# Designing an antibody against a Nitrospiraceae ABM domain-containing protein

The target is an ABM domain-containing protein from Nitrospiraceae: MIYAVARMTIPFKKLDEAVEILSSVTQRTRVESGCVGCNVYRDVDSKNAVMIEEIWKNEKDLERHLRSDDYQKVLLVAEMASAPPEIRFYTVLRTTGVETVEKARTAGEEEKNT

The starting antibody Fv, with its heavy (H:) and light (L:) chains each numbered sequentially: VH: EVQLQESGPSLVKPSQTLSLTCSVTGDSITFALASWIRKFPGNKLEYMGYIDPFGIIFYHPSLKSRISITRDTSKNQYYLQLNSVTTEDTATYYCARGFNQYWGQGTSVTVSS VL: DIVLTQSPATLSVTPGDSVSLSCRASQSVEFFLHWYQQKSHESPRLLIKYASTLESGIPSRFSGSGSGTDFTLSINSVETEDFGMYFCQQLFSQVPTFGGGTKLEIK

Modelled complex:
Amino acid sequence: MIYAVARMTIPFKKLDEAVEILSSVTQRTRVESGCVGCNVYRDVDSKNAVMIEEIWKNEKDLERHLRSDDYQKVLLVAEMASAPPEIRFYTVLRTTGVETVEKARTAGEEEKNT
Amino acid sequence: EVQLQESGPSLVKPSQTLSLTCSVTGDSITFALASWIRKFPGNKLEYMGYIDPFGIIFYHPSLKSRISITRDTSKNQYYLQLNSVTTEDTATYYCARGFNQYWGQGTSVTVSS
Amino acid sequence: DIVLTQSPATLSVTPGDSVSLSCRASQSVEFFLHWYQQKSHESPRLLIKYASTLESGIPSRFSGSGSGTDFTLSINSVETEDFGMYFCQQLFSQVPTFGGGTKLEIK
Repeated sequence: MIYAVARMTIPFKKLDEAVEILSSVTQRTRVESGCVGCNVYRDVDSKNAVMIEEIWKNEKDLERHLRSDDYQKVLLVAEMASAPPEIRFYTVLRTTGVETVEKARTAGEEEKNT
Repeated sequence: EVQLQESGPSLVKPSQTLSLTCSVTGDSITFALASWIRKFPGNKLEYMGYIDPFGIIFYHPSLKSRISITRDTSKNQYYLQLNSVTTEDTATYYCARGFNQYWGQGTSVTVSS
Repeated sequence: DIVLTQSPATLSVTPGDSVSLSCRASQSVEFFLHWYQQKSHESPRLLIKYASTLESGIPSRFSGSGSGTDFTLSINSVETEDFGMYFCQQLFSQVPTFGGGTKLEIK
């Protein structure tokens, strides 16, 4: 599983355009083979920052996406940015859920009861 | 303000290579997207290709065998080469920033004996 | 290749008239369509981006509408400075393409 992130700082006057383009891209990307999820986020503390989050089943499906017309639109938005985009790919070896939180909180209660 | 200026020969002989330079002022071309477009006699526009922010190049399929787009970020310049030109390559050549947000003035090139 | 068909090829009008220029795509380009104006001896100028967004510095008499395959550039009350060529461009595919243009000329 590959976790892909692109973070961009967009001038305010171009921000609405950037968000509209990225929203269109995420809608199409979600239905691509091998896409587990695709979302666009805005940074509450940096109002001109936008981030695309993509989750891919494997590297092969990600590479096909990176060569696609849709990824070209991500590059179009990246060209609007005031600084080079921050693009990162993480290989995910293991995923855990809420049980990780439960385990940590239960362990803390056991220490205090001792 | 971003400004683009094309330069190169106005006359090229058939079978030669057309070489054009696009000089950019007002912003760095590092991580910028640039396009080459030409306008034929009769007002037809052709998108020739572009270089993306990472330096990856995309060409119009009809030109792929004879076109080259490159850049030199230290000089803030883009370059176009078109090999084996014919009279059908007579056109006004433009460079543009982004997907055609900022255009150069254009340079007229005639291919003739 | 995505083909853009512009109509009419030539449109003759009197200043003060309102006009509409058509651009039709051979397949959906969603909203990824730009409109340009090019006057004699000038470079193209971006008027409308992404089907309907007016570019900064362009007069409000220009507007764009449409999505998918059918797009319209409207000019409300044509002024003498508006005569020239108008092109549409799709940016949906990896290699953008242009329409054949509409010439707006004085009647």

Every structure and binding effect described here comes from computation, not measurement.

## Facing the target's helices

Light-chain L:F32 rests against the target's I21 and K73, and L:Y50 against its E17 and I21. What follows from F to I at position L:32 with Y to K at position L:50? Predicted affinity falls sharply, and the complex cannot be modelled reliably. Removing two rings may uncover the hydrophobic I21.

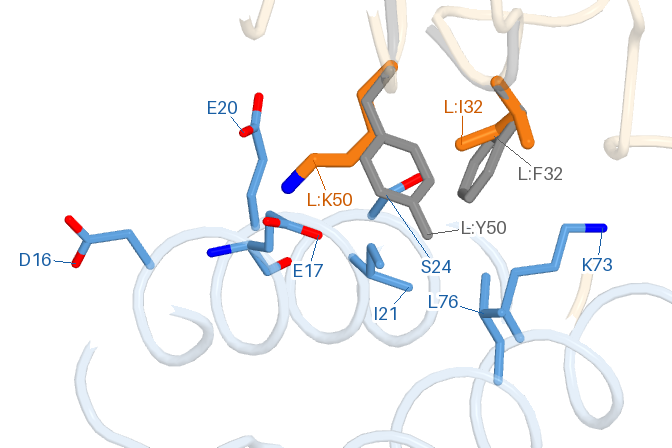
Isoleucine L:32 and lysine L:50, overlaid on the baseline pose near E17, I21 and K73, with old side chains gray, new ones orange and target residues blue. In every panel, a dashed line is a polar contact in that particular model; the text follows the consensus of the predictions, so the two can differ.

H:F99 contacts the target's Q72 and L76, while the framework residue L:K49 forms a salt bridge with E17. How about F to L at position H:99 and K to P at position L:49? This variant is predicted to bind far worse, with no dependable structure. Proline cannot keep the salt bridge and may distort the backbone, though leucine could also contribute.

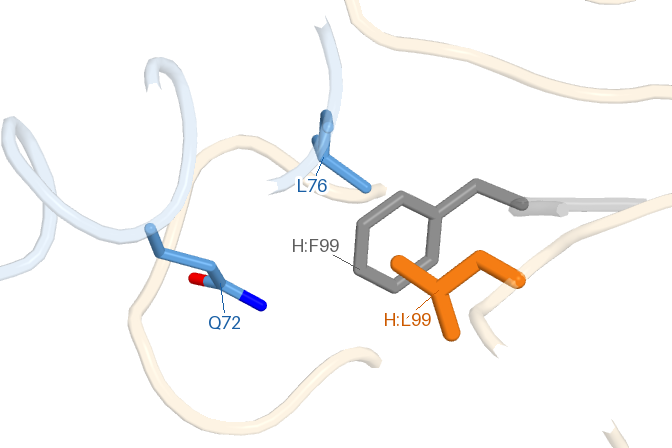
Leucine at H:99, with the target's Q72 and L76.

H:P53 grazes L75 and E79, and L:E30 makes a hydrogen bond to S24 and a salt bridge to R28. What do P to V at position H:53 and E to T at position L:30 bring? The predicted effect is negative, and the binding geometry becomes uncertain. Threonine, short and uncharged, is probably a poor partner for R28.

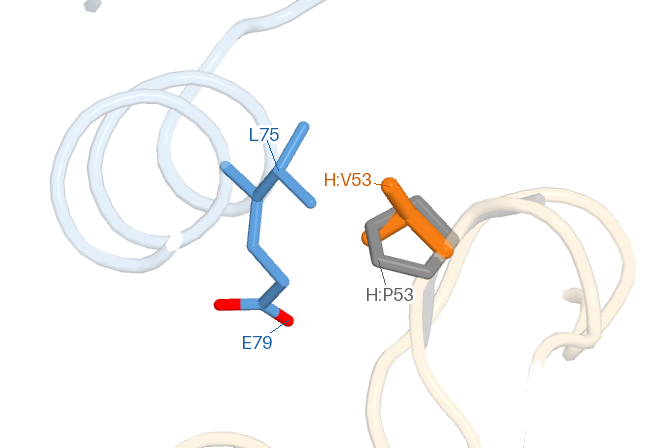
Valine at H:53, with the target's L75 and E79.

Suppose the rings over L76 and I21 both change, through F to N at position H:99 and Y to H at position L:50? Predicted affinity falls steeply, leaving no trustworthy model. More polar side chains may cover these nonpolar spots poorly.

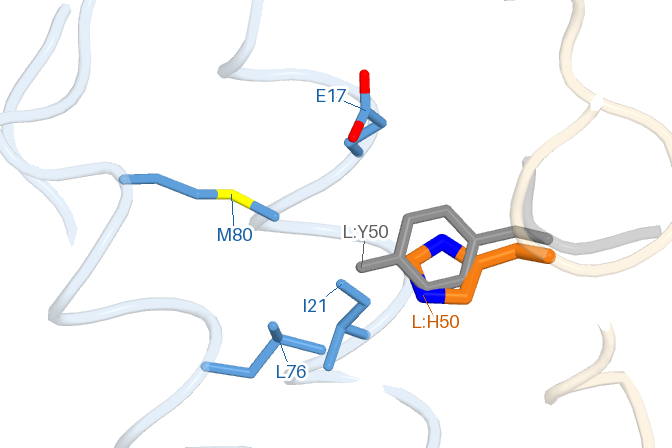
Histidine at L:50, overlaid on the baseline pose near the target's E17 and I21.

And at the same two sites, F to W at position H:99 with Y to N at position L:50? The predicted effect is strongly negative, again without a clear placement. Tryptophan may be too bulky beside Q72 and L76, but the mutations cannot be judged separately here.

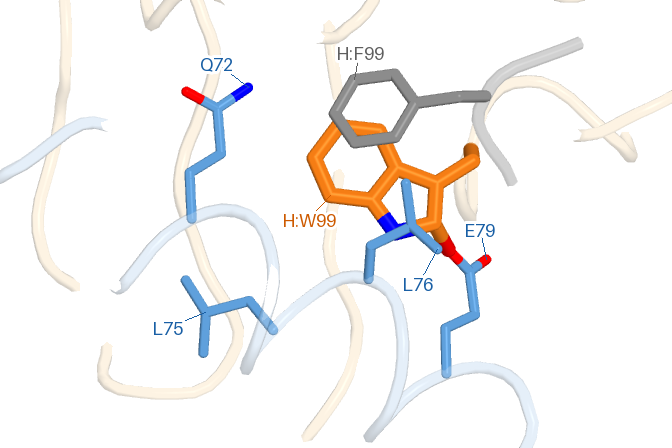
Tryptophan at H:99, with the target's Q72, L75, L76 and E79.

H:A32 only brushes E79. What if A to L at position H:32 accompanies Y to R at position L:50, next to E17 and I21? The variant is predicted to bind worse. Arginine might seem suited to the acidic E17, but no reliable structure shows such a pairing or explains the loss.

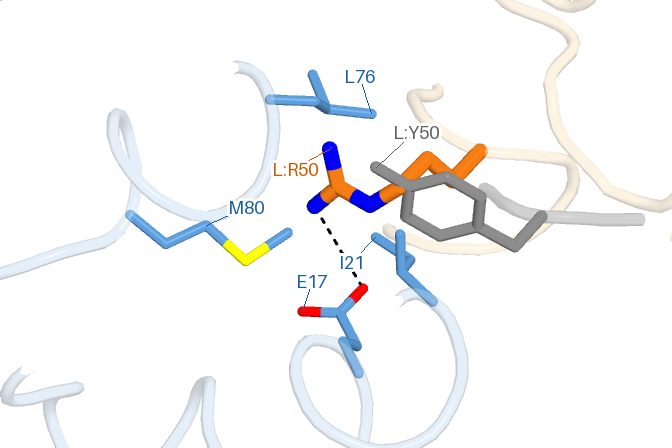
Arginine at L:50, with the target's E17, I21, L76 and M80.

## Around E79 and S24

H:L33 also makes little contact with E79. How does L to H at position H:33 fare alongside Y to N at position L:50, which replaces the ring on E17 and I21? Predicted affinity is about unchanged, so the starting design remains the baseline. Histidine nestles against L75, L76 and E79, hydrogen-bonding to E79, and asparagine hydrogen-bonds to E17. However, H:R97 loses its salt bridge to E79, so gains and losses may cancel. Tyrosine at L:50 appears replaceable, at least in this combination.

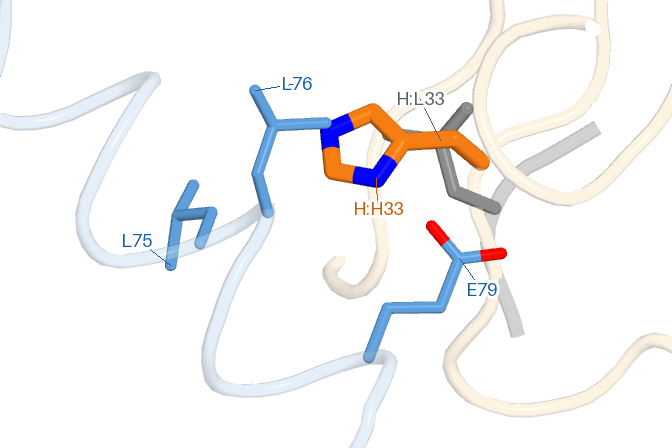
Histidine at H:33, with the target's L75, L76 and E79.

H:F54 lies on L75 and I87, and H:F99 on Q72 and L76. What does a hydroxyl on each do, with F to Y at both positions H:54 and H:99? Predicted affinity falls a long way, and the complex is poorly defined. Burying a hydroxyl without a partner is costly, which could apply at either site.

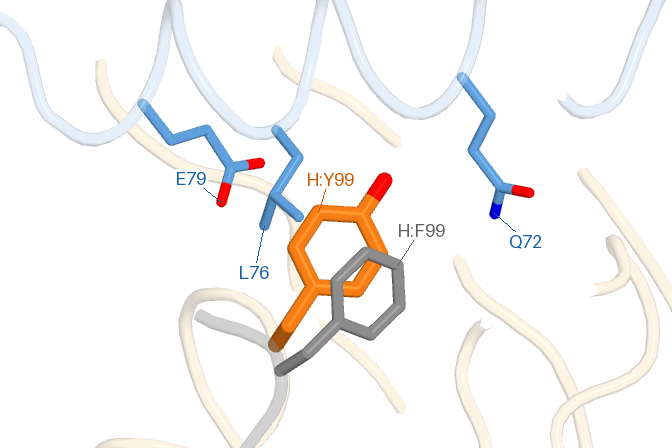
Tyrosine at H:99, with the target's Q72, L76 and E79.

H:G98 skims E79. Consider G to N at position H:98 with E to Q at position L:30, the partner of S24 and R28: what happens? This pair is predicted to bind much worse and yields no credible model. Glutamine, like threonine, lacks the charge to pair with R28, although replacing glycine could also strain the heavy-chain loop.

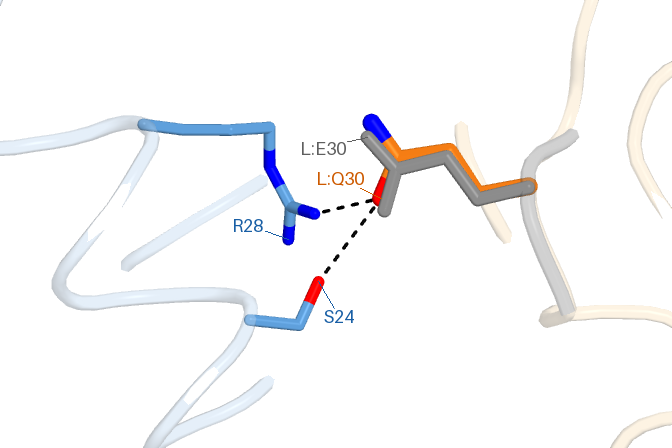
Glutamine at L:30, with the target's S24 and R28.

H:F31 touches P84, while L:F31 covers E20, I21 and S24. Where do F to W at position H:31 and F to Y at position L:31 lead? The predicted effect is negative. Either larger ring might fit badly, but the modelled arrangement is too uncertain to tell.

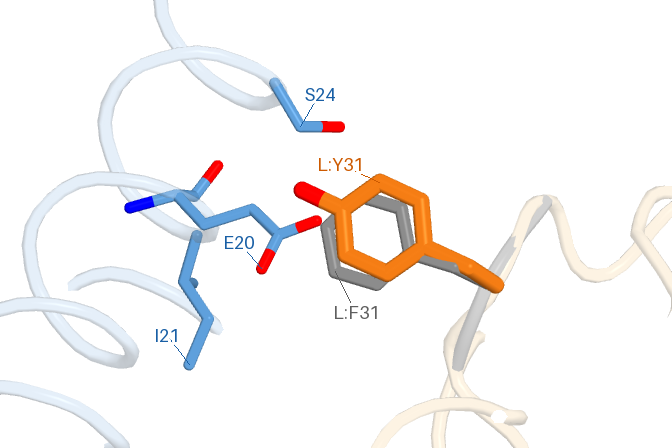
Tyrosine at L:31, overlaid on the baseline pose near the target's E20, I21 and S24.

## The third loops and the rim

H:N100 has no lasting target contact, whereas L:Q94 hydrogen-bonds to the backbone of R67 and uses its own backbone to bond with D69 and Q72. What comes of N to L at position H:100 and Q to R at position L:94? Predicted affinity rises, and this variant becomes the baseline. Arginine gives up the Q72 bond but keeps the other two and adds a salt bridge to D69. Elsewhere, H:A32 settles against E79 and L:F32 against S24. The new charge pair is a plausible cause, though leucine, still without steady contact, could help indirectly.

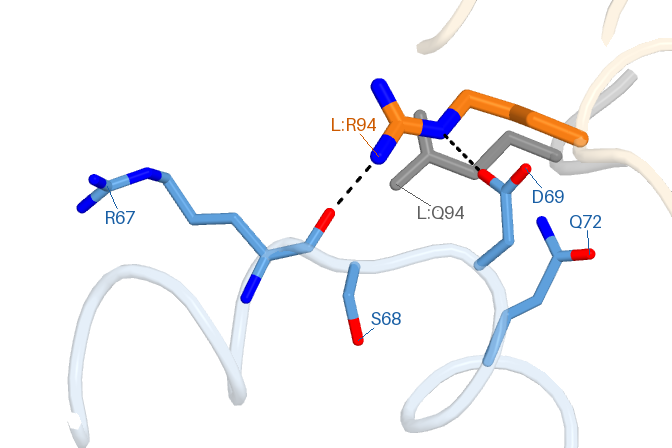
Arginine at L:94, with the target's R67, S68, D69 and Q72.

In this baseline, H:F31 sits on P84 and H:P53 makes no consistent contact. What about F to R at position H:31 with P to Q at position H:53? The variant is predicted to bind better, and both mutations are kept. Arginine lies along A83 and P84 and hydrogen-bonds to the backbone of A81, while glutamine just reaches L75 and E79. A long, flexible donor may suit this exposed loop, and the gain comes despite the loss of the H:R97 salt bridge to E79.

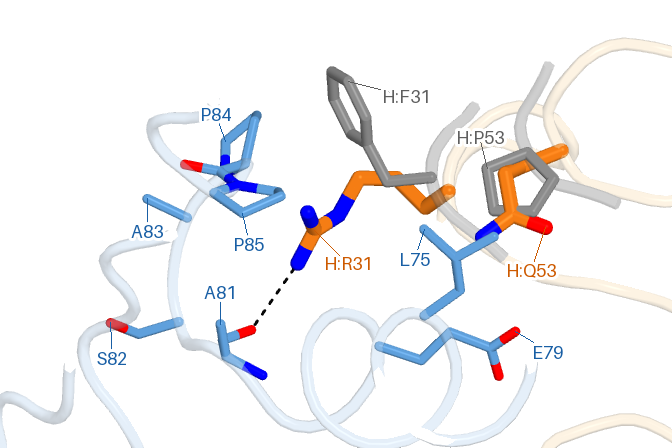
Arginine at H:31 and glutamine at H:53, with the target's L75, E79 and A81 through P85.

Neither L:S52 nor L:T53 regularly touches the target. What is the effect of S to K at position L:52 and T to R at position L:53? The predicted effect is positive, and both join the baseline. Each forms a salt bridge with E20, and arginine also leans on E17 and hydrogen-bonds to the backbone of D16. Matching this acidic patch apparently outweighs two lost contacts, H:R31 with P84 and H:Y102 with K14.

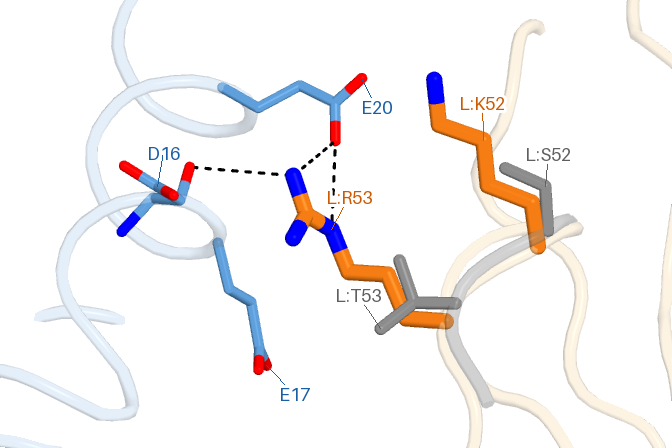
Lysine at L:52 and arginine at L:53, with the target's D16, E17 and E20.

H:F99 still meets Q72 and L76, and L:V95 has no stable contact. How do F to A at position H:99 and V to P at position L:95 work out? Predicted affinity rises, and the pair is carried forward. Alanine touches only L76, and proline stays off the target. L:R94 now also lies against D69, while L:R53 loses its bond to D16. Alanine may relieve crowding, which would fit the losses in variants with larger replacements, or proline may steady the loop bearing L:R94.

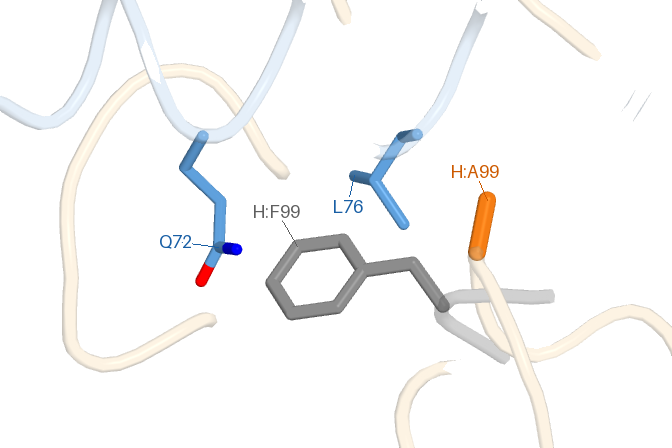
Alanine at H:99, with the target's Q72 and L76.

L:K49 forms a salt bridge with E17, and L:R53 touches E17 while pairing with E20. What happens with K to M at position L:49 and R to A at position L:53? The variant is predicted to bind far worse, so the baseline stands. Methionine scarcely reaches K14 and E17, alanine keeps only its E17 contact, and L:Y50 parts from E17. A new salt bridge from L:E55 to K14 seemingly cannot replace the two that are lost.

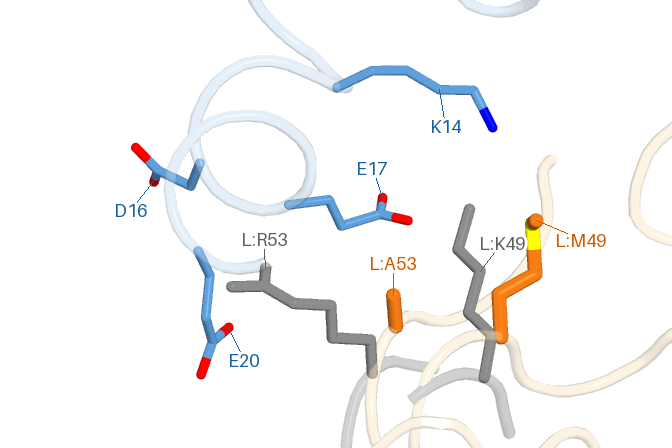
Methionine at L:49 and alanine at L:53, with the target's K14, D16, E17 and E20.

## What the target wants

The best design carries H:R31, H:Q53, H:A99, H:L100, L:K52, L:R53, L:R94 and L:P95. It is predicted to bind far better than the start, through a confidently modelled interface.

Its sequence is: VH: EVQLQESGPSLVKPSQTLSLTCSVTGDSITRALASWIRKFPGNKLEYMGYIDQFGIIFYHPSLKSRISITRDTSKNQYYLQLNSVTTEDTATYYCARGALQYWGQGTSVTVSS VL: DIVLTQSPATLSVTPGDSVSLSCRASQSVEFFLHWYQQKSHESPRLLIKYAKRLESGIPSRFSGSGSGTDFTLSINSVETEDFGMYFCQQLFSRPPTFGGGTKLEIK

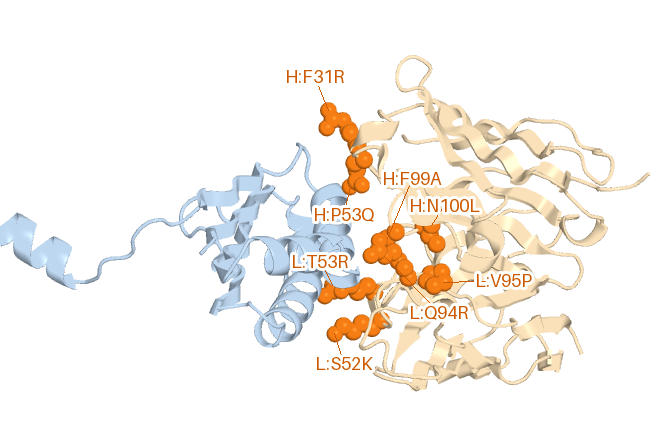
The final complex, with the target pale blue, the binder pale orange and mutated side chains as orange spheres.

The predictions favor matched charges around a hydrophobic center, although mutations always came in pairs and individual roles are inferred. They support positive side chains at L:49, L:52 and L:53 for the target's E17 and E20, arginine at L:94 for D69, and glutamate at L:30 for R28.

In the center, they favor keeping L:F31, L:F32 and L:Y50 over I21, H:F54 on L75, and H:L33 near L76 and E79. H:Y50 and L:F92 supply hydrogen bonds to Q72 and K73. Beside L76, a small side chain at H:99 does well when accompanied by L:P95.

The models argue against neutralizing the salt bridges, enlarging the phenylalanines, or adding positive charge indiscriminately: both variants with a basic residue at L:50, over the hydrophobic I21, are predicted to bind worse.